Target, the death-on-curing protein from Hyphomicrobiales: MEEIIEINRAEVSETGENFAILRPELLESAVARPINHFHYSGDSDILRLAVILMVAIAKNHPFEQGNKRTGWTAGMMFMVVNGYEITWDSELVAQEFIKLVNGEITIDRFEEQIFYFIREK

Starting binder, a nanobody (VHH): QLQLVESGGGLVQAGGSLRLSCTASGSTAIMGWFRQGPGKEREFVASIFVSLGGTYYVDSVKGRFTISRDNAKNTLYLQMNSLKSEDTAVYYCAANLSVFNIEYQHWGKGTRVTVSS

Predicted structure:
């Protein structure tokens, strides 16, 4: 949990936005979703689990500011910690992530777009 | 390295209760219980987040088992009520130091629970 809180602190500090954790229970719930999904169903698709984490943080809104940026960065860190390297153009993919959070594209569509920008280490 | 030591296993009659304990030698972010029954794969039972105490259970134990933690003792508990023969297993304590690790990195040696009919 501390790792994601520090991501948000850094993101909002860079933009001059206020740092606050409005609903820490919603952050814990978001973090639990990919972990419990893996252990409950056996689904080990790291890209899918990372996207579950990203969207859960962005939509749960645990922070005052920077929830989408924090969700994005946390998902990238999740993939790196679990053995993936990331090679994408962050501006393009960040725009597509915003569309996913807003419901403009599906999770399958988003994953198809970014699949070729990750590789196993 | 982080050490996890389980205790509290034993023989108990069906319908009875048992409390498992697990003492951790250091700080953890998430802790859980897993079990492995005879001839079965190890399965998730319950987990708890150390920060706010959010808990999660496999459906087969909901309402019967309670996971909890004593911060002062750095000890994880599993209160098992209304025990059934299908709960017979070796119970393992597990932990991660980070919520980013999808697989649990630290495991105890297990404690055996046998439920007799």
């Amino acid at each position: 949990m501390e790792e994601i809180i520090e991501i948000n602190r850094a993101e909002v500090s860079e933009t001059g936005e206020n740092f606050a954790i409005l609903r820490p229970e919603l952050l814990e719930s978001a973090v639990a979703r990919p972990i419990n999904h893996f252990h409950y169903s056996g689904d080990s698709d790291i890209l899918r689990l990372a996207v579950i984490l990203m969207v859960a943080i962005a939509k749960n809104h645990p922070f005052e500011q920077g929830n989408k940026r924090t969700g994005w960065t946390a998902g990238m860190m999740f993939m790196v910690v679990n053995g993936y390297e990331i090679t994408w153009d962050s501006e393009l993919v960040a725009q597509e992530f915003i569309k996913l959070v807003n419901g403009e594209i599906t999770i399958d569509r988003f994953e198809e777009q970014i699949f070729y920008f990750i590789r196993e280490k | 390295q982080l050490q996890l030591v389980e205790s509290g296993g034993g023989l108990v009659q069906a319908g009875g209760s048992l409390r498992l304990s697990c003492t951790a030698s250091g700080s953890t972010a998430i802790m859980g219980w897993f079990r492995q029954g005879p001839g079965k794969e190890r399965e998730f039972v319950a987990s708890i987040f150390v920060s706010l105490g959010g808990t999660y259970y496999v459906d087969s134990v909901k309402g019967r088992f309670t996971i909890s933690r004593d911060n002062a003792k750095n000890t994880l508990y599993l209160q098992m009520n209304s025990l059934k023969s299908e709960d017979t297993a070796v119970y393992y304590c597990a932990a991660n130091l980070s919520v980013f690790n999808i697989e649990y990195q630290h495991w105890g040696k297990g404690t055996r629970v046998t439920v007799s009919s």

The site was mostly helical. Binder residues 49 to 56 lay around target E28 and A32, binder F100 and I102 covered a hydrophobic patch around target F78, and binder F34, F44 and Y104 gathered at target H39. Numbering is sequential along each chain, not by an antibody scheme. All structures and binding outcomes here were computed predictions, not measurements. Each mutant was made from the incumbent, the best design so far.

Mutant 1 combined F49K and G53K. Binder F49 had rested on target E28, V31 and A32, while G53 only grazed E28. Computed binding went down sharply, and the starting design remained the incumbent. No reliable pose emerged. Although lysine might seem to suit acidic E28, losing the aromatic ring may have mattered more.

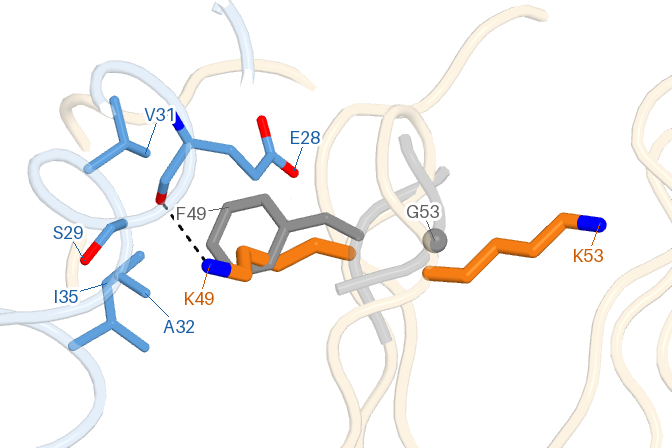
F49K and G53K beside target E28, V31 and A32, with old side chains in gray, new ones in orange and target residues in blue. Only one of the repeated predictions is pictured each time, with dashes for its possible hydrogen bonds; only those that persist from model to model count as bonds in the text.

Mutant 2 carried F49H and Y104Q, replacing the ring over target V31 and A32 and the ring against target H39. It underperformed badly in silico and could not be placed with confidence. Either mutation could have removed useful nonpolar surface.

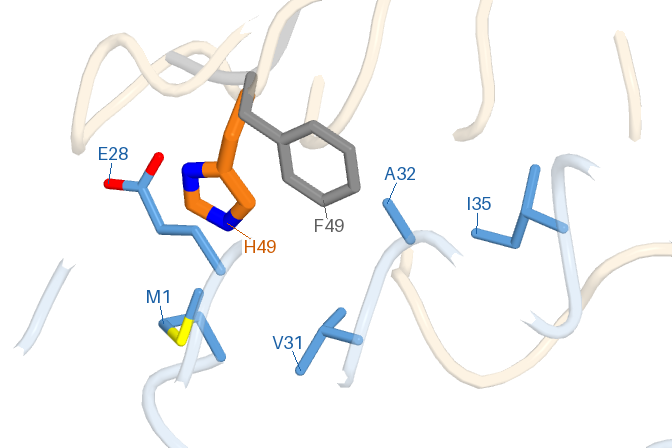
F49H near target E28, V31, A32 and I35.

Mutant 3 was F100Q alone. The phenylalanine had nestled among target E3, I4, A74, M77, F78 and V81. Computed binding fell steeply. The new contacts were uncertain, but a polar amide was probably a poor match for this largely hydrophobic pocket.

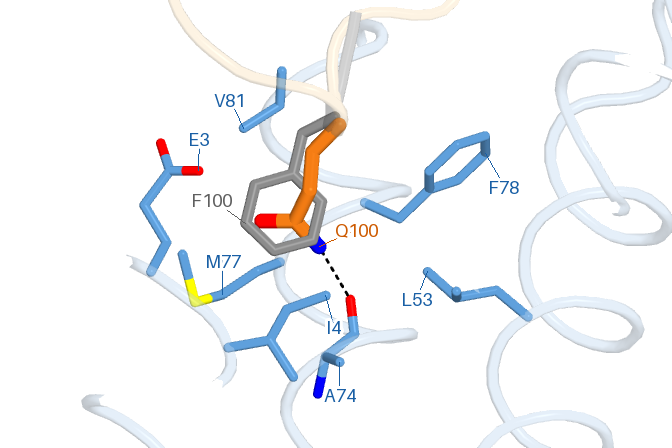
F100Q among target I4, A74, M77, F78 and V81.

Mutant 4 paired V99Y with F100K, changing the valine on target V31 and the pocket phenylalanine beside it. It fell far short of the incumbent in silico, with no dependable pose. Burying a charge would likely be costly, though the tyrosine's effect could not be separated.

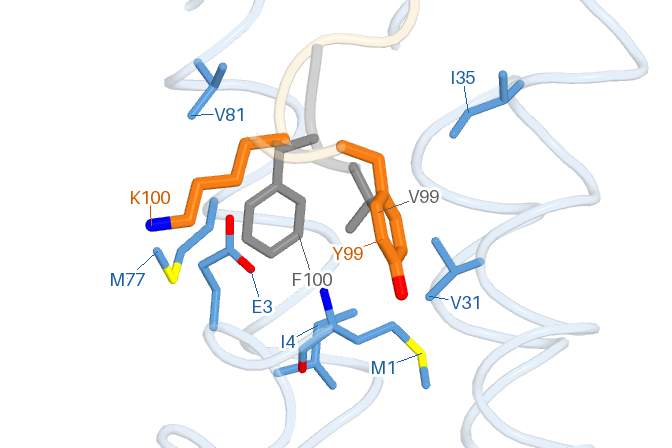
V99Y and F100K laid onto the incumbent's pose, near target I4, V31, M77 and V81.

Mutant 5, L52A, shortened a leucine that had touched target P24, E25 and E28 and hydrogen-bonded to E28 through its backbone. Computed binding went down. The pose was uncertain, but in this background the leucine may have helped seat the loop.

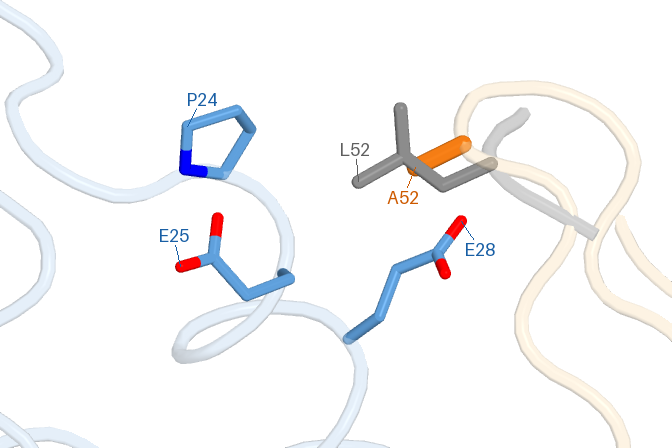
L52A beside target P24, E25 and E28.

Mutant 6 introduced V99K and F100S, at the contact with target V31 and in the pocket by target F78. It underperformed by a wide margin in silico and had no trustworthy pose. Serine probably left the pocket unfilled, and lysine may have added a penalty.

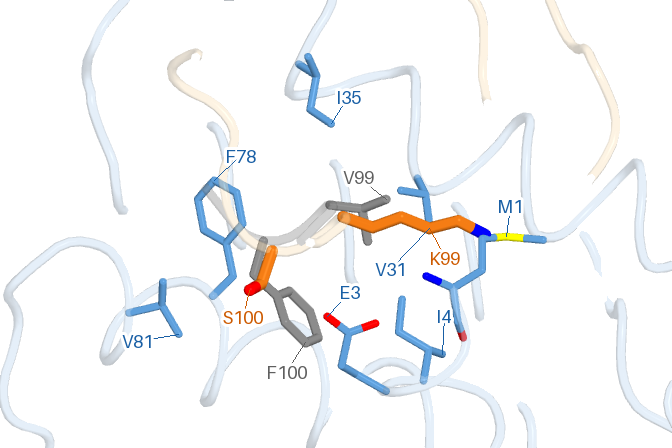
V99K and F100S superimposed on the incumbent's pose, near target I4, V31, F78 and V81.

Mutant 7 joined L52R to V99M. The leucine had lain on target P24, E25 and E28, and the valine on target V31. There was a large drop in computed binding. Without a reliable pose, contacts could not show which mutation was responsible.

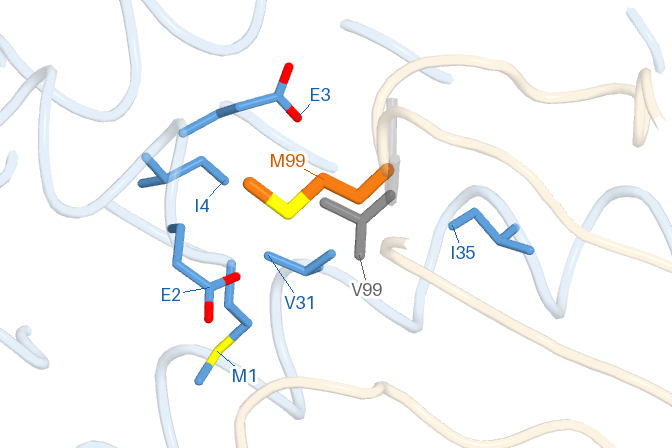
V99M near target M1, I4, V31 and I35.

Mutant 8 used F49R and G53H, replacing the ring on target E28, V31 and A32 and the glycine at the edge of E28. Computed binding plunged, and the placement was unresolved. As with lysine, a flexible cation may have substituted poorly for a flat ring, although both mutants also lost the glycine.

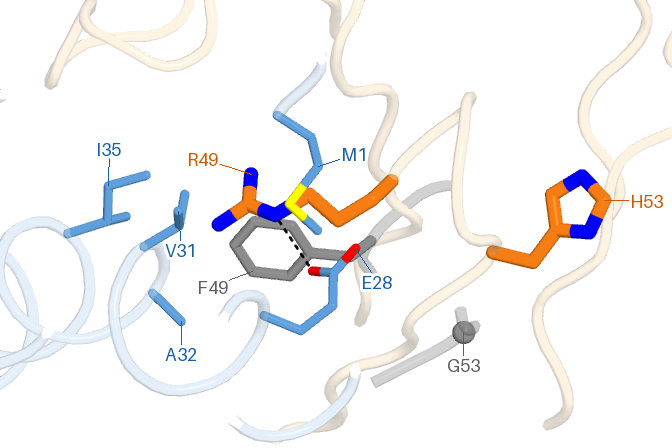
F49R and G53H near target E28, V31 and A32.

Mutant 9, L52I, swapped the leucine against target P24, E25 and E28 for its isomer. It underperformed in silico and gave no convincing pose. Since hydrophobicity hardly changed, branching closer to the backbone was a plausible cause.

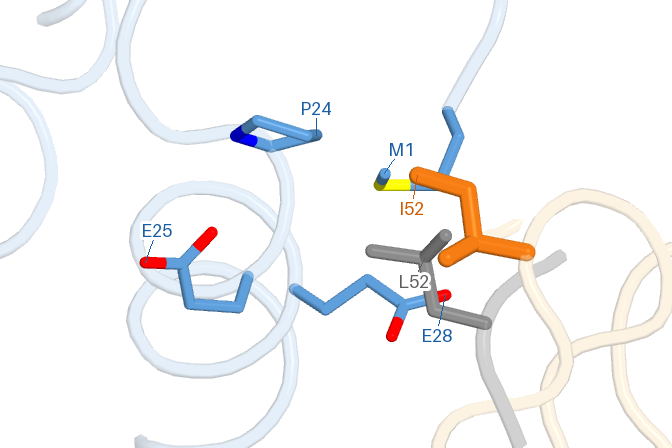
L52I beside target P24, E25 and E28.

Mutant 10, F100T, replaced the ring enclosed by target I4, M77, F78 and their neighbors. Computed binding went far down, leaving the starting design still the incumbent. Contacts could not be assigned, but threonine was presumably too small and polar for the pocket.

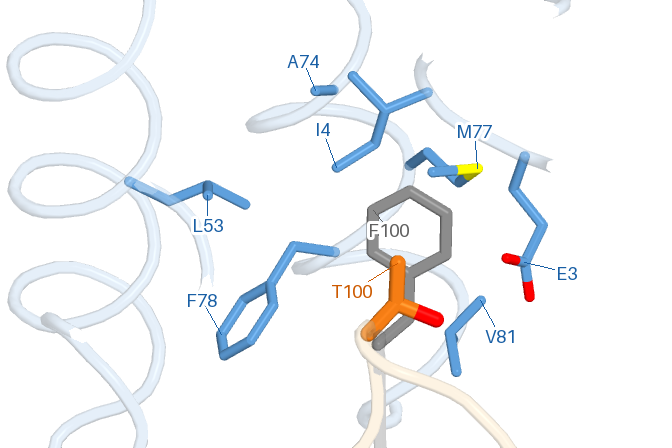
F100T among target I4, A74, M77, F78 and V81.

Mutant 11 combined F49Y and S51Y. F49 had covered target E28, V31 and A32, and S51 had hydrogen-bonded to E28. The pair outperformed the incumbent in silico, and both mutations were carried forward. Y49 kept E28 and A32 but left V31. Y51 traded the serine's hydrogen bond for packing against target M1, I5 and P24, and binder V99 also reached M1. This added nonpolar contact probably helped, though neither mutation was tested alone.

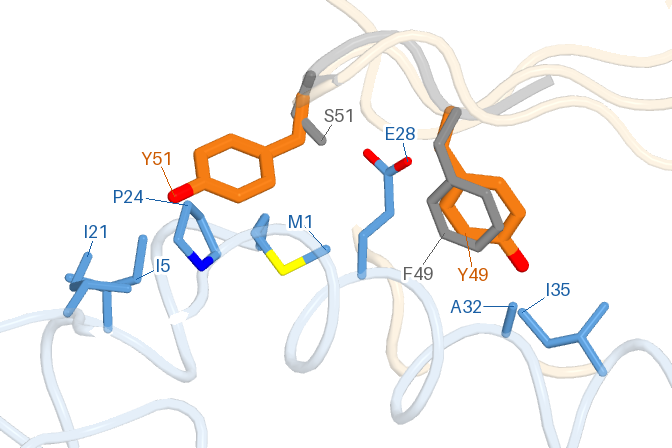
F49Y and S51Y with target M1, I5, P24, E28 and A32.

Mutant 12 added S98Y and N101W. S98 had hydrogen-bonded to target E3, while N101 had only skimmed target I35, V81 and N82. Computed binding declined, and neither mutation was kept. Y98 leaned on E3 and W101 on V81, so the extra packing apparently did not repay the lost hydrogen bond or the added bulk.

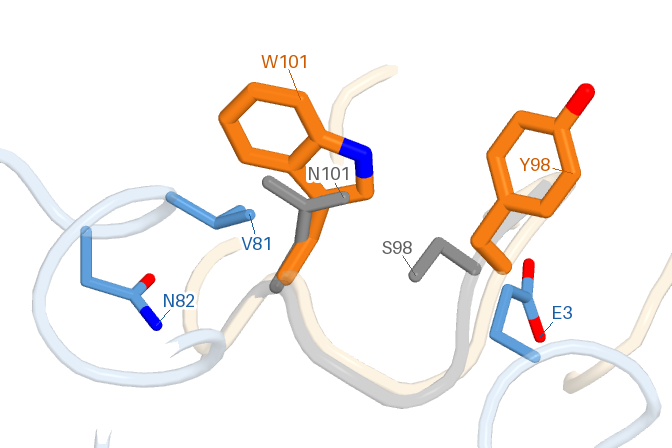
S98Y and N101W near target E3, V81 and N82.

Mutant 13 carried Y56H and L97I. Y56 had rested on target A32 and N36, and L97 had brushed target E3. It underperformed the incumbent in silico. H56 touched and hydrogen-bonded to N36 but lost A32, while I97 stayed peripheral. Tyrosine's broader coverage may have been worth more than the new bond.

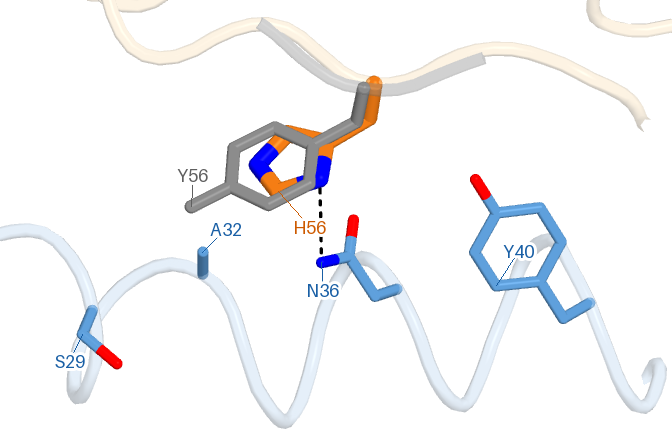
Y56H near target A32, N36 and Y40.

Mutant 14 paired Y51S with N101A, removing the ring on target M1, I5 and P24 and the lightly engaged asparagine near target V81. Computed binding dropped heavily, and the pair was discarded. No credible pose was found, but the tyrosine's more extensive contacts made its loss the likelier cause.

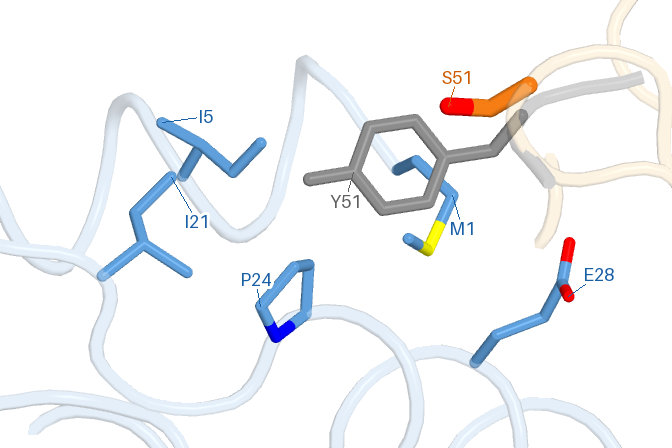
Y51S near target M1, I5, I21 and P24.

Mutant 15 combined L52A and N101P. L52 had touched target P24, E25 and E28, and N101 had made only glancing contact with target I35, V81 and N82. Computed binding went up, and this became the incumbent. A52 retained its packing and backbone bond with E28, and P101 settled on V81. The backbones of binder Y51 and G53 gained hydrogen bonds to E28, binder E103 picked up target F38, and binder F100 lost a contact with target L53. L52A alone had hurt the starting design, so either proline outweighed its cost, perhaps by stiffening its own loop, or Y51 on P24 had made the leucine dispensable.

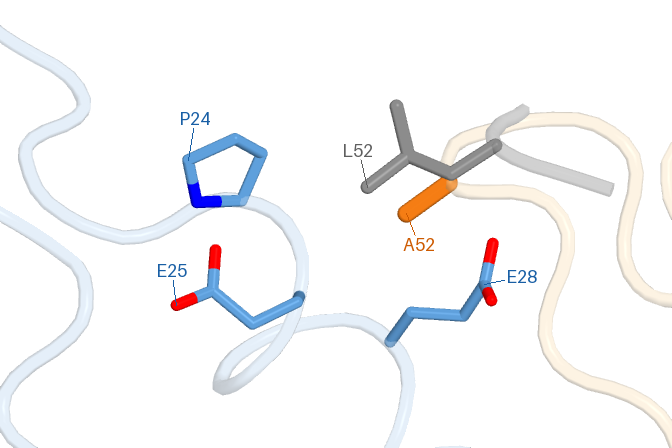
L52A with target P24, E25 and E28.

Mutant 16 carried Y51S and I102L. Y51 had covered target M1, I5, P24 and E28. I102 had touched target I35, F38, L49, F78 and N82, with backbone bonds to target H39 and N82. The mutant underperformed severely in silico and was dropped. Its pose was unreliable, but the result echoed the earlier removal of Y51.

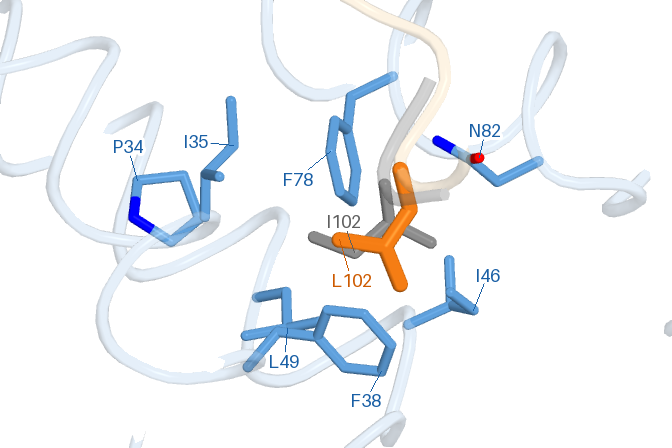
I102L among target I35, F38, L49, F78 and N82.

Mutant 17 was I102L alone, altering the same isoleucine among target I35, F38, L49 and F78. It outperformed the incumbent in silico and replaced it. L102 kept F38, L49, F78 and the backbone bond to N82, but lost the H39 bond and the packing on I35 and N82. Binder Y49 now reached target I35. Leucine may have fitted the patch better, though the contacts did not clearly explain the gain. Mutant 16 differed only by Y51S, which tied its drop to that mutation.

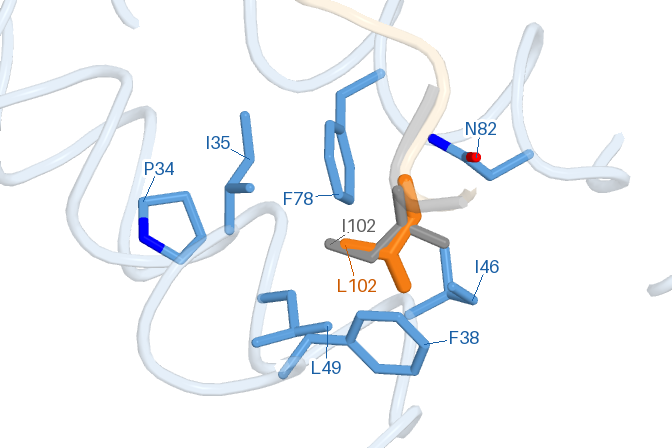
I102L with target I35, F38, L49, F78 and N82.

Mutant 18, Y56D, replaced the ring lying on target A32 and N36. Computed binding went down steeply, and the incumbent stood. D56 hydrogen-bonded to target Y40 instead. Binder Y49 shifted from target I35 to M1 and V31, binder A52 gained target P24, and binder Y104 lost target H39. As with histidine, a new polar bond seemed not to make up for lost ring packing.

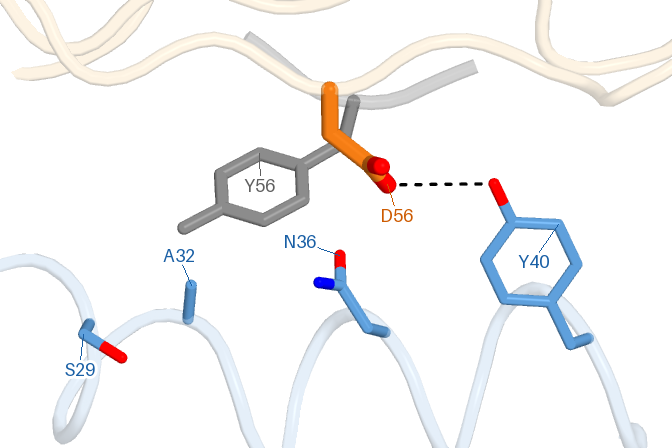
Y56D near target A32, N36 and Y40.

The best design was mutant 17, carrying F49Y, S51Y, L52A, N101P and I102L: QLQLVESGGGLVQAGGSLRLSCTASGSTAIMGWFRQGPGKEREFVASIYVYAGGTYYVDSVKGRFTISRDNAKNTLYLQMNSLKSEDTAVYYCAANLSVFPLEYQHWGKGTRVTVSS

It far outperformed the starting design in silico, and its interface was predicted with moderate confidence.

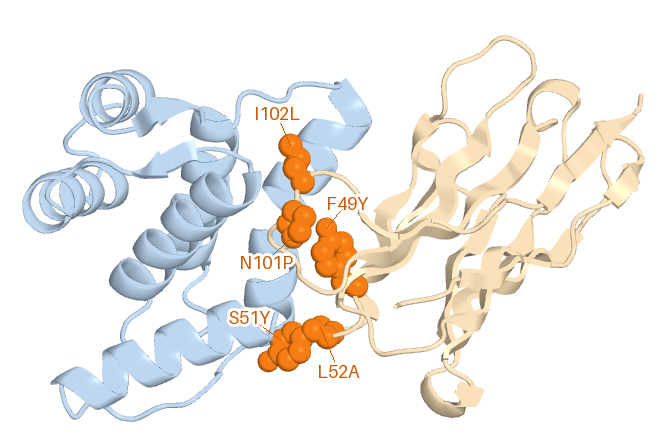
The whole final complex, with the target in pale blue, the binder in pale orange and side chains that differ from the start as orange spheres.

For this target, the predictions favored aromatic and aliphatic packing, supported by backbone hydrogen bonds to target E28 and N82. The clearest preferences were phenylalanine at binder position 100 for the pocket lined by target I4, M77 and F78, tyrosine at 51 over target M1, I5 and P24, and leucine at 102 against target F38, L49 and F78. They also favored tyrosine at 56 and, on evidence from paired mutations, phenylalanine or tyrosine at 49, both beside target A32. Alanine at 52 and proline at 101 were supported only together, with Y51 present. The models argued against small or polar residues at 100, serine in place of Y51, and trading the ring packing at 56 for a hydrogen bond. Every mutant that introduced a charged side chain had much lower computed binding, even when a cation was placed beside acidic E28.